Designing a minibinder for a TetR/AcrR family regulator

The target is a TetR/AcrR family transcriptional regulator from Actinomycetes.

Target sequence: MARPVDHEKRAELLAEVVEYLDRHGVAELSLRKAGAELGTSARMLVYYFGTKEALVAEALASTRPDVDTYFDAADDHEGLLAIALATWGEMVRGRQRRGVRLLLETMSLAARPKHPHRPFAVEQVQVWVGPLTTAFERLGHPHADAEARATALVSGLRGLALDRYVTRDPHRTDAAARTLIEAVIAERVPH

Starting binder sequence: STAELNEILSEIFETLLFLARKFKKAGDHPSLSAVLSAIKAVADAFPALARASDDDDDDDDDD

Folding the sequences together gives this model.
């Protein structure tokens, strides 16, 4: 009979993997080297997580908040605006910064033809666009408009976060993020 | 430090977001409105911290 997975031990190991990826990046990830540095083995990493692509996907999932309910409290455009502005702070200064940096590296790799990370990177876009689209729909935006606004925010803020990480220019990128968020979360329906 | 303050702001935001969902589910709109205003204040505090100190958010170099 197979031994049950120890969820607490798995969660602790996953947290160590996130820290490892933060130090070393995704592009050159070797399960053998990661196992050695973490005081375990490639076999144990495969046992808990499967492939290295699955490991990276699980690490990404562990760094993000509960996306499905993230926007549920937004009863009007002002509420959605407040959440979006605070989320920008999280992405570039707060707890979401580590995960966003890891995600952007993974997305860059996934943009190459036939890259093994691509299915997981597609999910990372969809997991945020969907709930945000629903939030815009609740505010009265028709689906096509809601999806376009959600896509603009998700992808636009990720691009600005990358700009911020590279240029280290907080004044310019904070201003740009606020401009984007305010423009997209305006109360108007497009013409 | 700035890093410690940003961690506190993240904790506050996560708590406020949880409370906002709770008050919305309960139909307590005045409390929801107050919590959403507090979330806006947290958002504004992140930029204020950047303006008041060295920008630790852009310093990811290992020492």
């Amino acid at each position: 009979m197979a031994r049950p997975v120890d969820h607490e031990k798995r969660a602790e190991l996953l947290a160590e993997v996130v820290e490892y990826l933060d130090r070393h990046g995704v592009a050159e990830l070797s399960l053998r080297k990661a196992g050695a540095e973490l005081g375990t083995s490639a076999r144990m990493l495969v046992y808990y997580f499967g492939t290295k692509e699955a490991l990276v996907a699980e690490a990404l999932a562990s760094t993000r908040p509960d996306v499905d309910t993230y926007f549920d409290a937004a009863d009007d455009h002002e509420g959605l605006l407040a959440i979006a502005l605070a989320t920008w702070g999280e992405m570039v200064r707060g707890r979401q910064r580590r995960g966003v940096r890891l995600l952007l590296e993974t997305m860059s790799l996934a943009a190459r033809p036939k890259h093994p990370h691509r299915p997981f990177a597609v999910e990372q876009v969809q997991v945020w666009v969907g709930p945000l689209t629903t939030a815009f729909e609740r505010l009265g935006h028709p689906h096509a408009d809601a999806e376009a606004r959600a896509t603009a925010l998700v992808s636009g803020l990720r691009g600005l976060a990358l700009d911020r990480y590279v240029t280290r220019d907080p004044h310019r990128t904070d201003a740009a993020a606020r401009t984007l968020i305010e423009a997209v979360i305006a109360e108007r329906v497009p013409h | 430090s700035t890093a410690e303050l940003n961690e506190i702001l993240s904790e506050i935001f996560e708590t406020l977001l949880f409370l906002a969902r709770k008050f919305k589910k309960a139909g307590d709109h005045p409390s929801l409105s107050a919590v959403l205003s507090a979330i806006k204040a947290v958002a504004d505090a992140f930029p204020a911290l950047a303006r008041a100190s060295d920008d630790d958010d852009d310093d990811d170099d290992d020492d």

Every structure and every effect on binding described here is a computed prediction, not a measurement.

1. Q: The candidate replaces D with T at position 44, in the binder's second helix, where the aspartate forms a salt bridge with the target's R178. Compared with the parent (the best design so far), is the predicted effect affinity-enhancing, affinity-reducing or affinity-neutral? A: Affinity-reducing, in the prediction. T44 finds no steady partner on the target. Threonine is uncharged and cannot reproduce an acid's attraction to arginine, so the lost bridge is the likely cost. D44 stays.

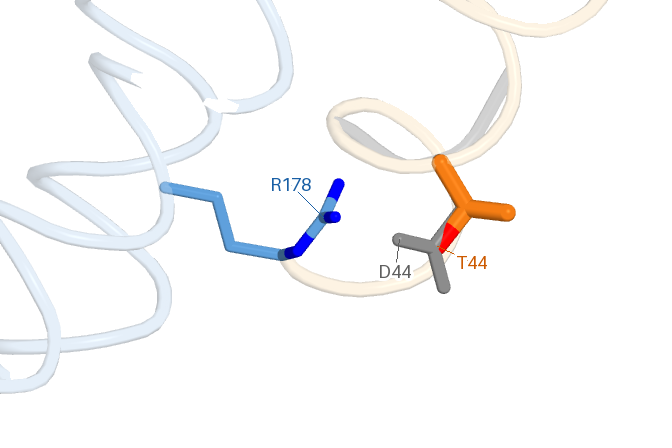
D to T at position 44 beside the target's R178, with the old side chain in gray, the new one in orange and target residues in blue. Each close-up shows one of several predicted models, with close polar atoms joined by dashes; the discussion ignores those that don't recur across predictions.

2. Q: Next comes F to I at position 46, also in the second helix. The phenylalanine rests against the target's G89, R93 and G94. Is this candidate predicted to improve on the parent? A: No, they are roughly equal. I46 still meets G89 and R93 but gives up G94. A smaller nonpolar side chain apparently covers enough of the patch in this setting. The parent keeps F46.

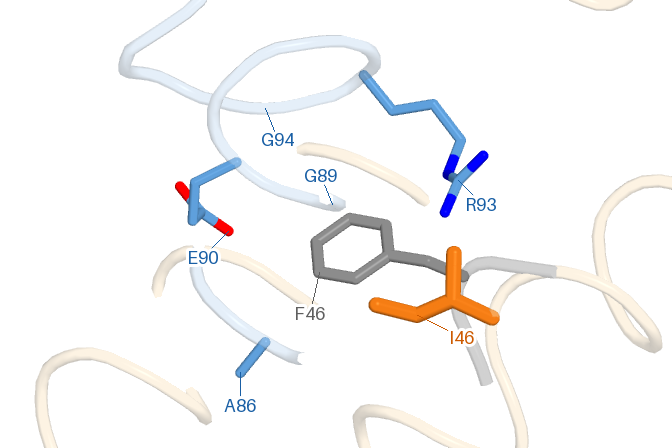
F to I at position 46, with the target's A86, G89, E90, R93 and G94.

3. Q: The replacement is H to K at position 29, at the start of the second helix, where histidine only grazes the target's D75. Does it improve modelled binding? A: Yes, it is an improvement. K29 makes no lasting contact with the target, so the contacts do not explain the gain. A positive charge near acidic D75 might help from a distance, but that is a guess. This candidate becomes the parent.

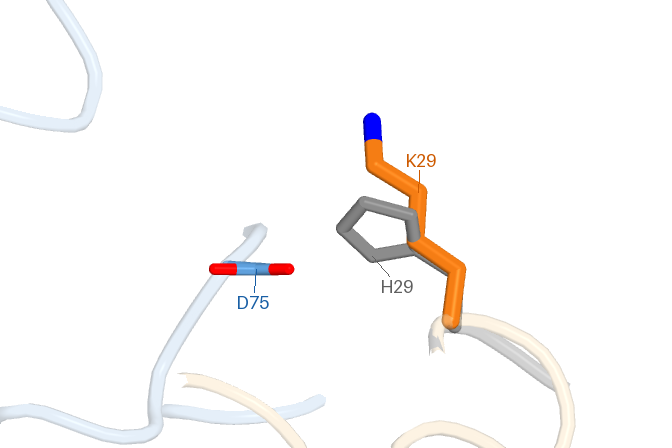
H to K at position 29, with the target's D75.

4. Q: This candidate combines R to E at position 21, A to W at position 43 and D to Q at position 63. R21, in the first helix, leans on the target's T69. A43, in the second, sits against the target's L85 and A86, while D63 ends the acidic tail without a steady partner. Is binding estimated to be strengthened, weakened or preserved? A: Greatly weakened, by this estimate. E21 only brushes T69 and A73, and Q63 stays free. W43 packs against L85, W88 and D174 and hydrogen-bonds to the L85 backbone, but the binder shifts and its E7 loses hold of the target's R95. Tryptophan may be too bulky for an alanine's space, though the charge reversal at 21 could also hurt. All three are dropped.

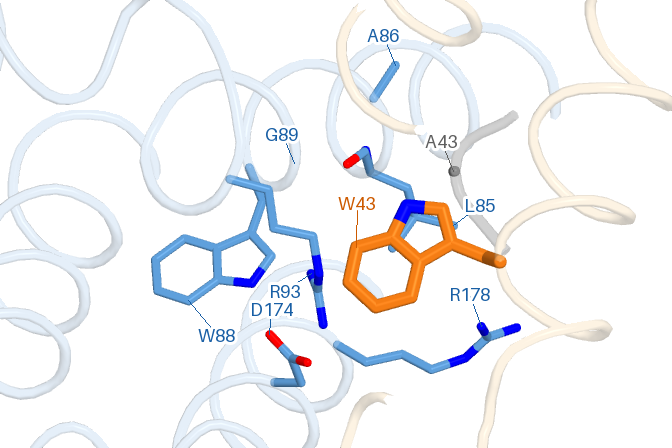
A to W at position 43, with target residues including L85, A86, W88 and D174.

5. Q: Here the replacements are F to Y at position 13, L to D at position 17 and L to I at position 36. From the first helix, F13 touches the target's Y70, A86 and E90, and L17 touches Y70 and I83. From the second, L36 lies on G79. Is the candidate predicted to bind more strongly? A: No, it appears to bind far more weakly. The prediction cannot place the binder with confidence, so there are no new contacts to trust. Putting a charged aspartate against a greasy patch is the most obvious suspect, but the three effects cannot be separated. The parent stands.

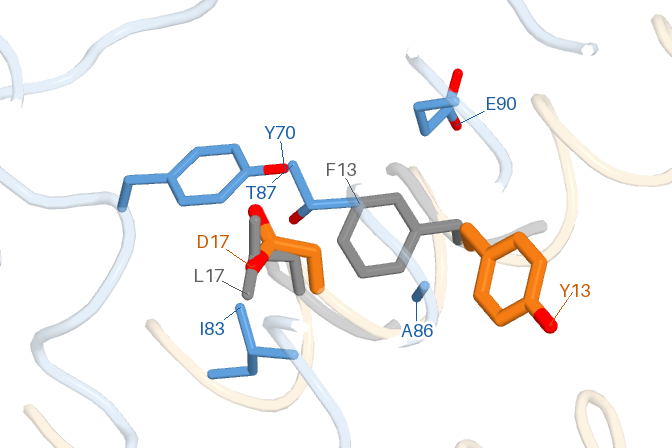
F to Y at position 13 and L to D at position 17, laid onto the earlier design's pose, with the target's Y70, I83, A86, T87 and E90.

6. Q: Take F to P at position 13, E to D at position 14 and L to F at position 36. F13 contacts the target's Y70, A86 and E90, and L36 contacts G79. E14, in the first helix, bridges to R95 while sitting near the like-charged E90. Is this set likely to strengthen predicted binding? A: No, it probably weakens it a great deal. P13 meets A86, G89 and E90 but not Y70. D14 keeps the bridge, and F36 spreads over A73, G79, A82 and I83. The binder shifts, however, and its N6 and E7 lose contacts with the target's R93 and R95. Proline disrupts helical hydrogen bonding and lacks an aromatic ring, making it a plausible, though unproven, culprit. Nothing is kept.

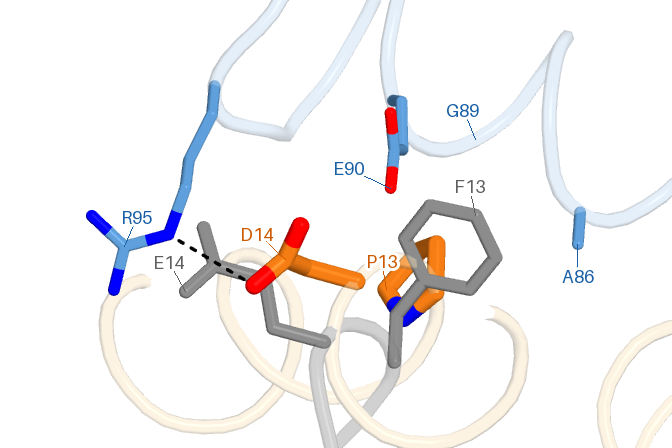
F to P at position 13 and E to D at position 14, with the old binder laid onto the new pose beside the target's A86, G89, E90 and R95.

7. Q: Consider K to H at position 24, late in the first helix. The lysine packs along the target's D72, A73 and D75, hydrogen-bonds to the D72 backbone and forms a salt bridge with D75, although it also lies near positive R138. In predicted affinity, is this a gain, a loss or neither? A: A large loss. H24 retains the backbone bond and the contact with A73, but the bridge disappears, the pose moves and the binder's L32 leaves D75. Shorter and mostly neutral, histidine probably cannot match lysine's reach or charge at this acidic edge. K24 stays.

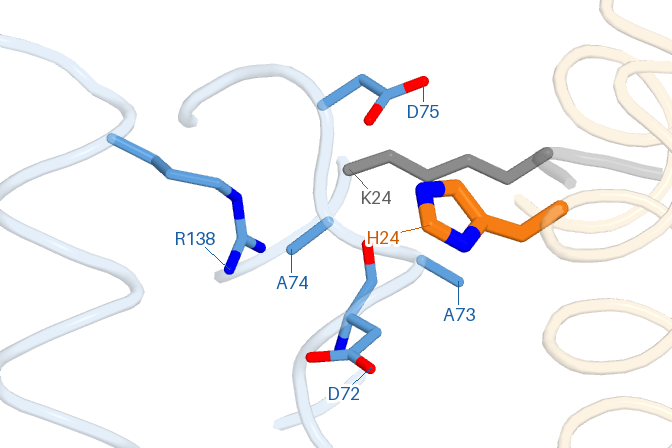
K to H at position 24, with the target's D72, A73, A74, D75 and R138.

8. Q: The candidate carries only L to Y at position 17, where leucine nestles against the target's Y70 and I83. Is it predicted to be an improvement on the parent? A: No, it is a big step backward. Y17 touches Y70 but not I83, and as the binder shifts, its F13 also loses Y70. Together with the earlier aspartate, this suggests a site that prefers a moderately sized, wholly nonpolar side chain. L17 remains.

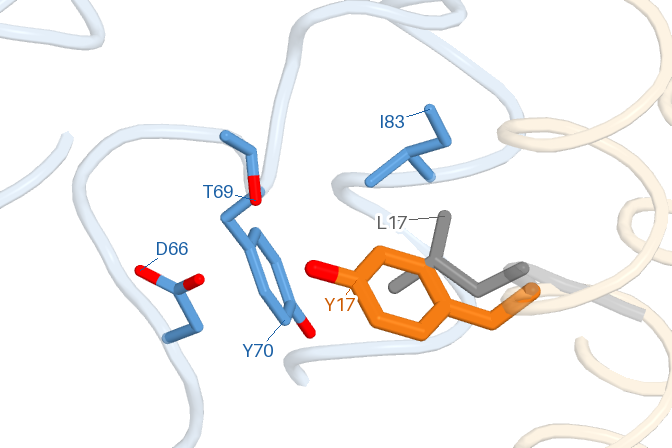
L to Y at position 17, with the target's D66, T69, Y70 and I83.

9. Q: Now D to Q at position 63 appears on its own. This last residue of the tail has no regular contact with the target. Does the replacement improve computed binding? A: No, it comes out about the same. Q63 is just as unattached, although the binder's D59 picks up a salt bridge with the target's R168. The large drop in candidate 4 therefore probably comes from position 21, position 43 or both. The parent is unchanged.

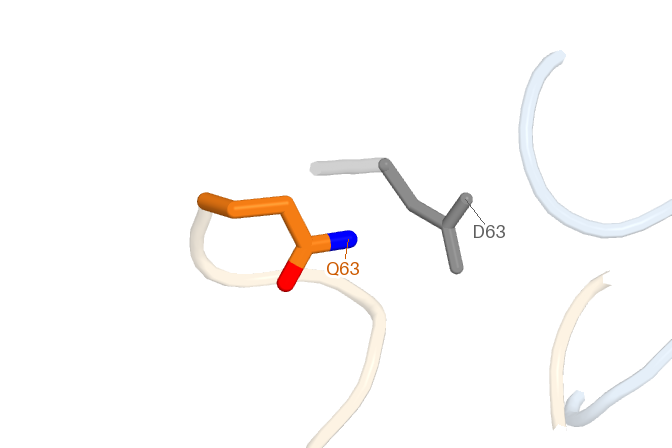
D to Q at position 63, with the old binder laid onto the new pose and no target residue near enough to draw.

10. Q: Further up the tail is D to Q at position 59. In the parent, D59 makes a backbone hydrogen bond with the target's R168. Does the prediction have this strengthening, weakening or preserving binding? A: Preserving it, by this estimate. Q59 has no steady contact, yet little changes. The tail is probably mobile, with neighbouring aspartates able to stand in for one another. The replacement is not adopted.

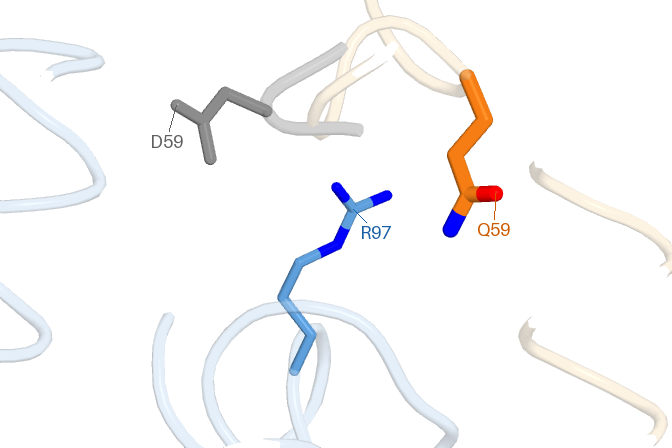
D to Q at position 59, with the old binder laid onto the new pose near the target's R97.

11. Q: This candidate has E to K at position 11, A to S at position 43 and D to K at position 59. E11, in the first helix, lightly touches the target's R95, A43 lies against L85 and A86, and D59 has its backbone bond to R168. Is stronger binding predicted? A: No, it appears weaker. K11 packs against R95, S43 keeps alanine's neighbours and K59 makes no steady contact. Swapping acids for lysines near arginines may be unfavorable, as may a hydroxyl on a nonpolar patch, but no single cause is isolated. The parent carries on.

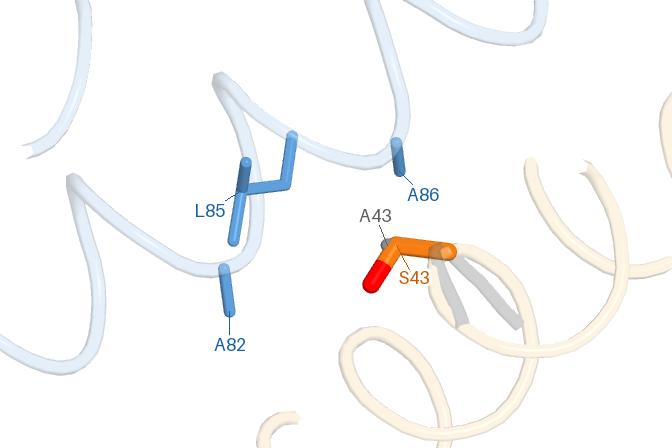
A to S at position 43, with the target's A82, L85 and A86.

12. Q: The replacement is P to A at position 47, inside the second helix, where proline just skims the target's R93 and D174. Is it likely to strengthen modelled binding? A: Yes, likely. A47 itself only skims D174, but the binder's N6 gains a hydrogen bond to the target's R93, and its L36 reaches I83. Alanine suits helices far better than proline, so the benefit may come from a more regular helix that seats other residues better. This is the new parent.

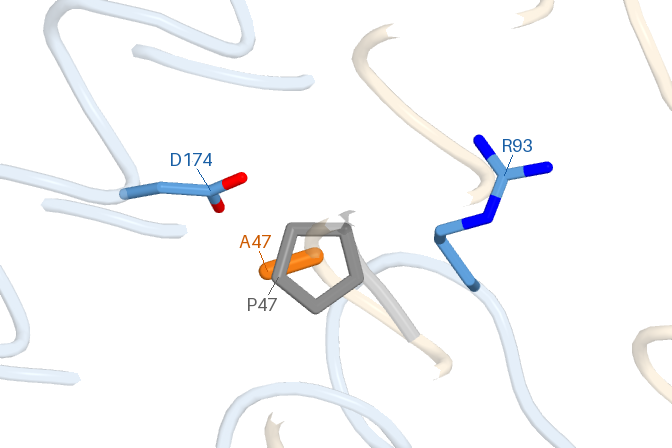
P to A at position 47, with the target's R93 and D174.

13. Q: The candidate joins A to L at position 43, F to I at position 46 and D to S at position 61. A43 contacts the target's L85 and A86, F46 now covers G89, E90, R93 and G94, and the tail's D61 pairs with R97. Is the set predicted to be affinity-enhancing, affinity-reducing or affinity-neutral? A: Strongly affinity-reducing. L43 adds a contact with A82, but I46 hardly reaches R93, S61 is unattached and the binder's D44 loses its bridge to R178. Isoleucine at 46 was tolerated alone in an earlier parent, so the larger residue at 43 may be propping the helix away, though this is not tested separately. None is retained.

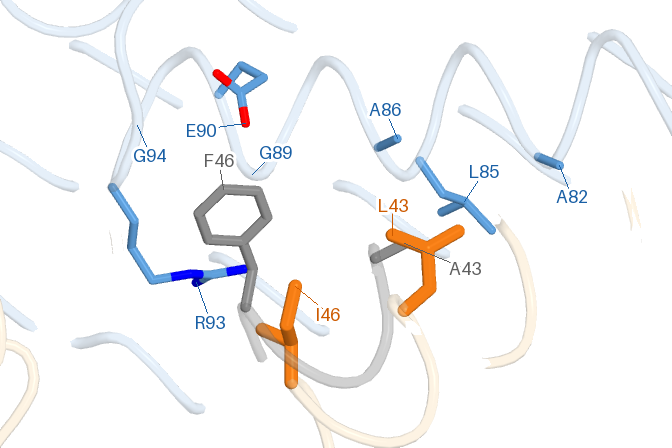
A to L at position 43 and F to I at position 46, with target residues including A82, L85, A86, G89 and R93.

14. Q: Next is E to D at position 11. In the current parent, this first-helix glutamate forms a salt bridge with the target's R95. Is the candidate predicted to beat the parent? A: No, the two are about level. D11 preserves the bridge, while the binder's E14 stops packing against R95. Charge seems to matter more than length here. E11 stays.

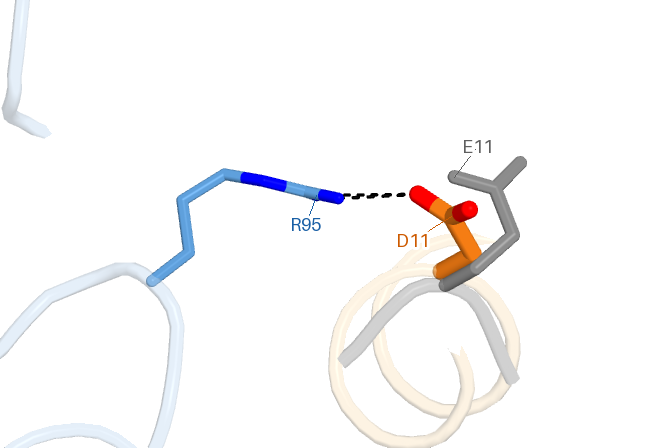
E to D at position 11, with the target's R95.

15. Q: This candidate brings S to R at position 33, L to Y at position 36 and D to G at position 54. In the second helix, L36 rests on the target's G79 and I83. Neither S33, in the same helix, nor D54, in the tail, has a steady partner. Does predicted binding improve? A: Yes, it does. Y36 stays on G79 and hydrogen-bonds to the backbone of A73 and D75, G54 makes a backbone hydrogen bond with R93, and R33 has no steady contact. The binder's K40 gains a salt bridge with E78, while its K24 loses the one with D75. Tyrosine's hydroxyl and glycine's flexibility may both help, but the credit belongs to the set. All three are kept.

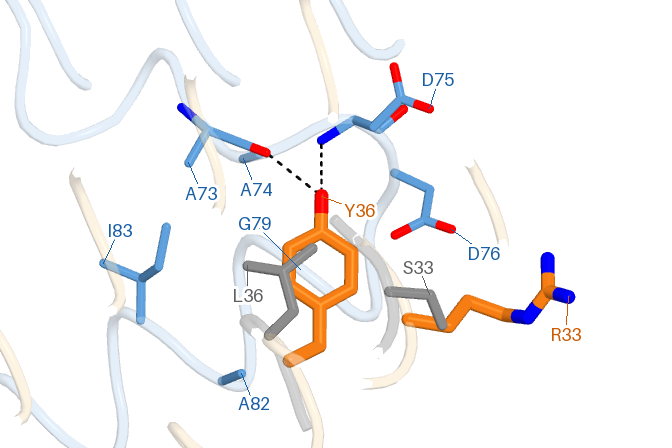
L to Y at position 36 and S to R at position 33, with target residues including A73, D75, G79 and I83.

Candidate 15 is the best design overall and is predicted to bind far better than the start, with a confidently modelled interface. It carries H to K at position 29, S to R at position 33, L to Y at position 36, P to A at position 47 and D to G at position 54.

Final binder sequence: STAELNEILSEIFETLLFLARKFKKAGDKPSLRAVYSAIKAVADAFAALARASGDDDDDDDDD

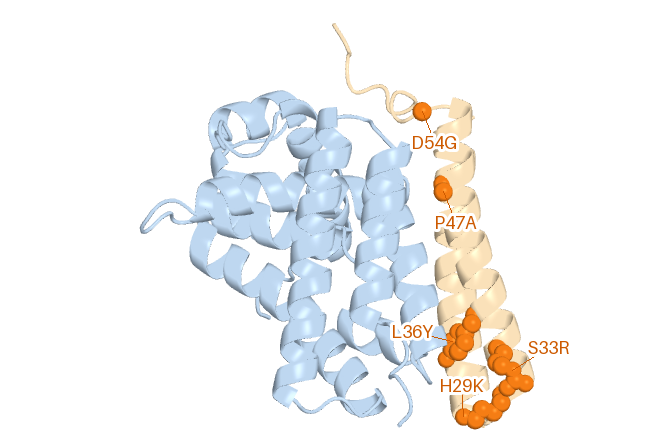
The final complex, with the target in pale blue, the binder in pale orange and the side chains that differ from the start as orange spheres.

So what does this target want? The predictions favor two helices laying nonpolar side chains across its Y70, A82, I83, L85 and A86. On the binder, that means keeping F13, I39 and especially L17, with a small alanine at 43 and a nonpolar residue at 46.

Around that core, they favor binder acids at 7, 11 and 14 facing the target's R95, and D44 facing R178. Binder N6 and S10 supply hydrogen bonds to R93 and E90. Toward the target's acidic stretch from D72 to E78, the best design offers K24, K40 and the backbone-binding Y36, and lysine is also preferred at 29. Single acids at 59 and 63 seem dispensable.

The predictions argue against tyrosine at 17, histidine at 24, losing the acid at 44 and keeping proline at 47. With less certainty, since these appear only in combinations, they also discourage bulk at 43, proline at 13, aspartate at 17 and positive charge beside the target's arginines.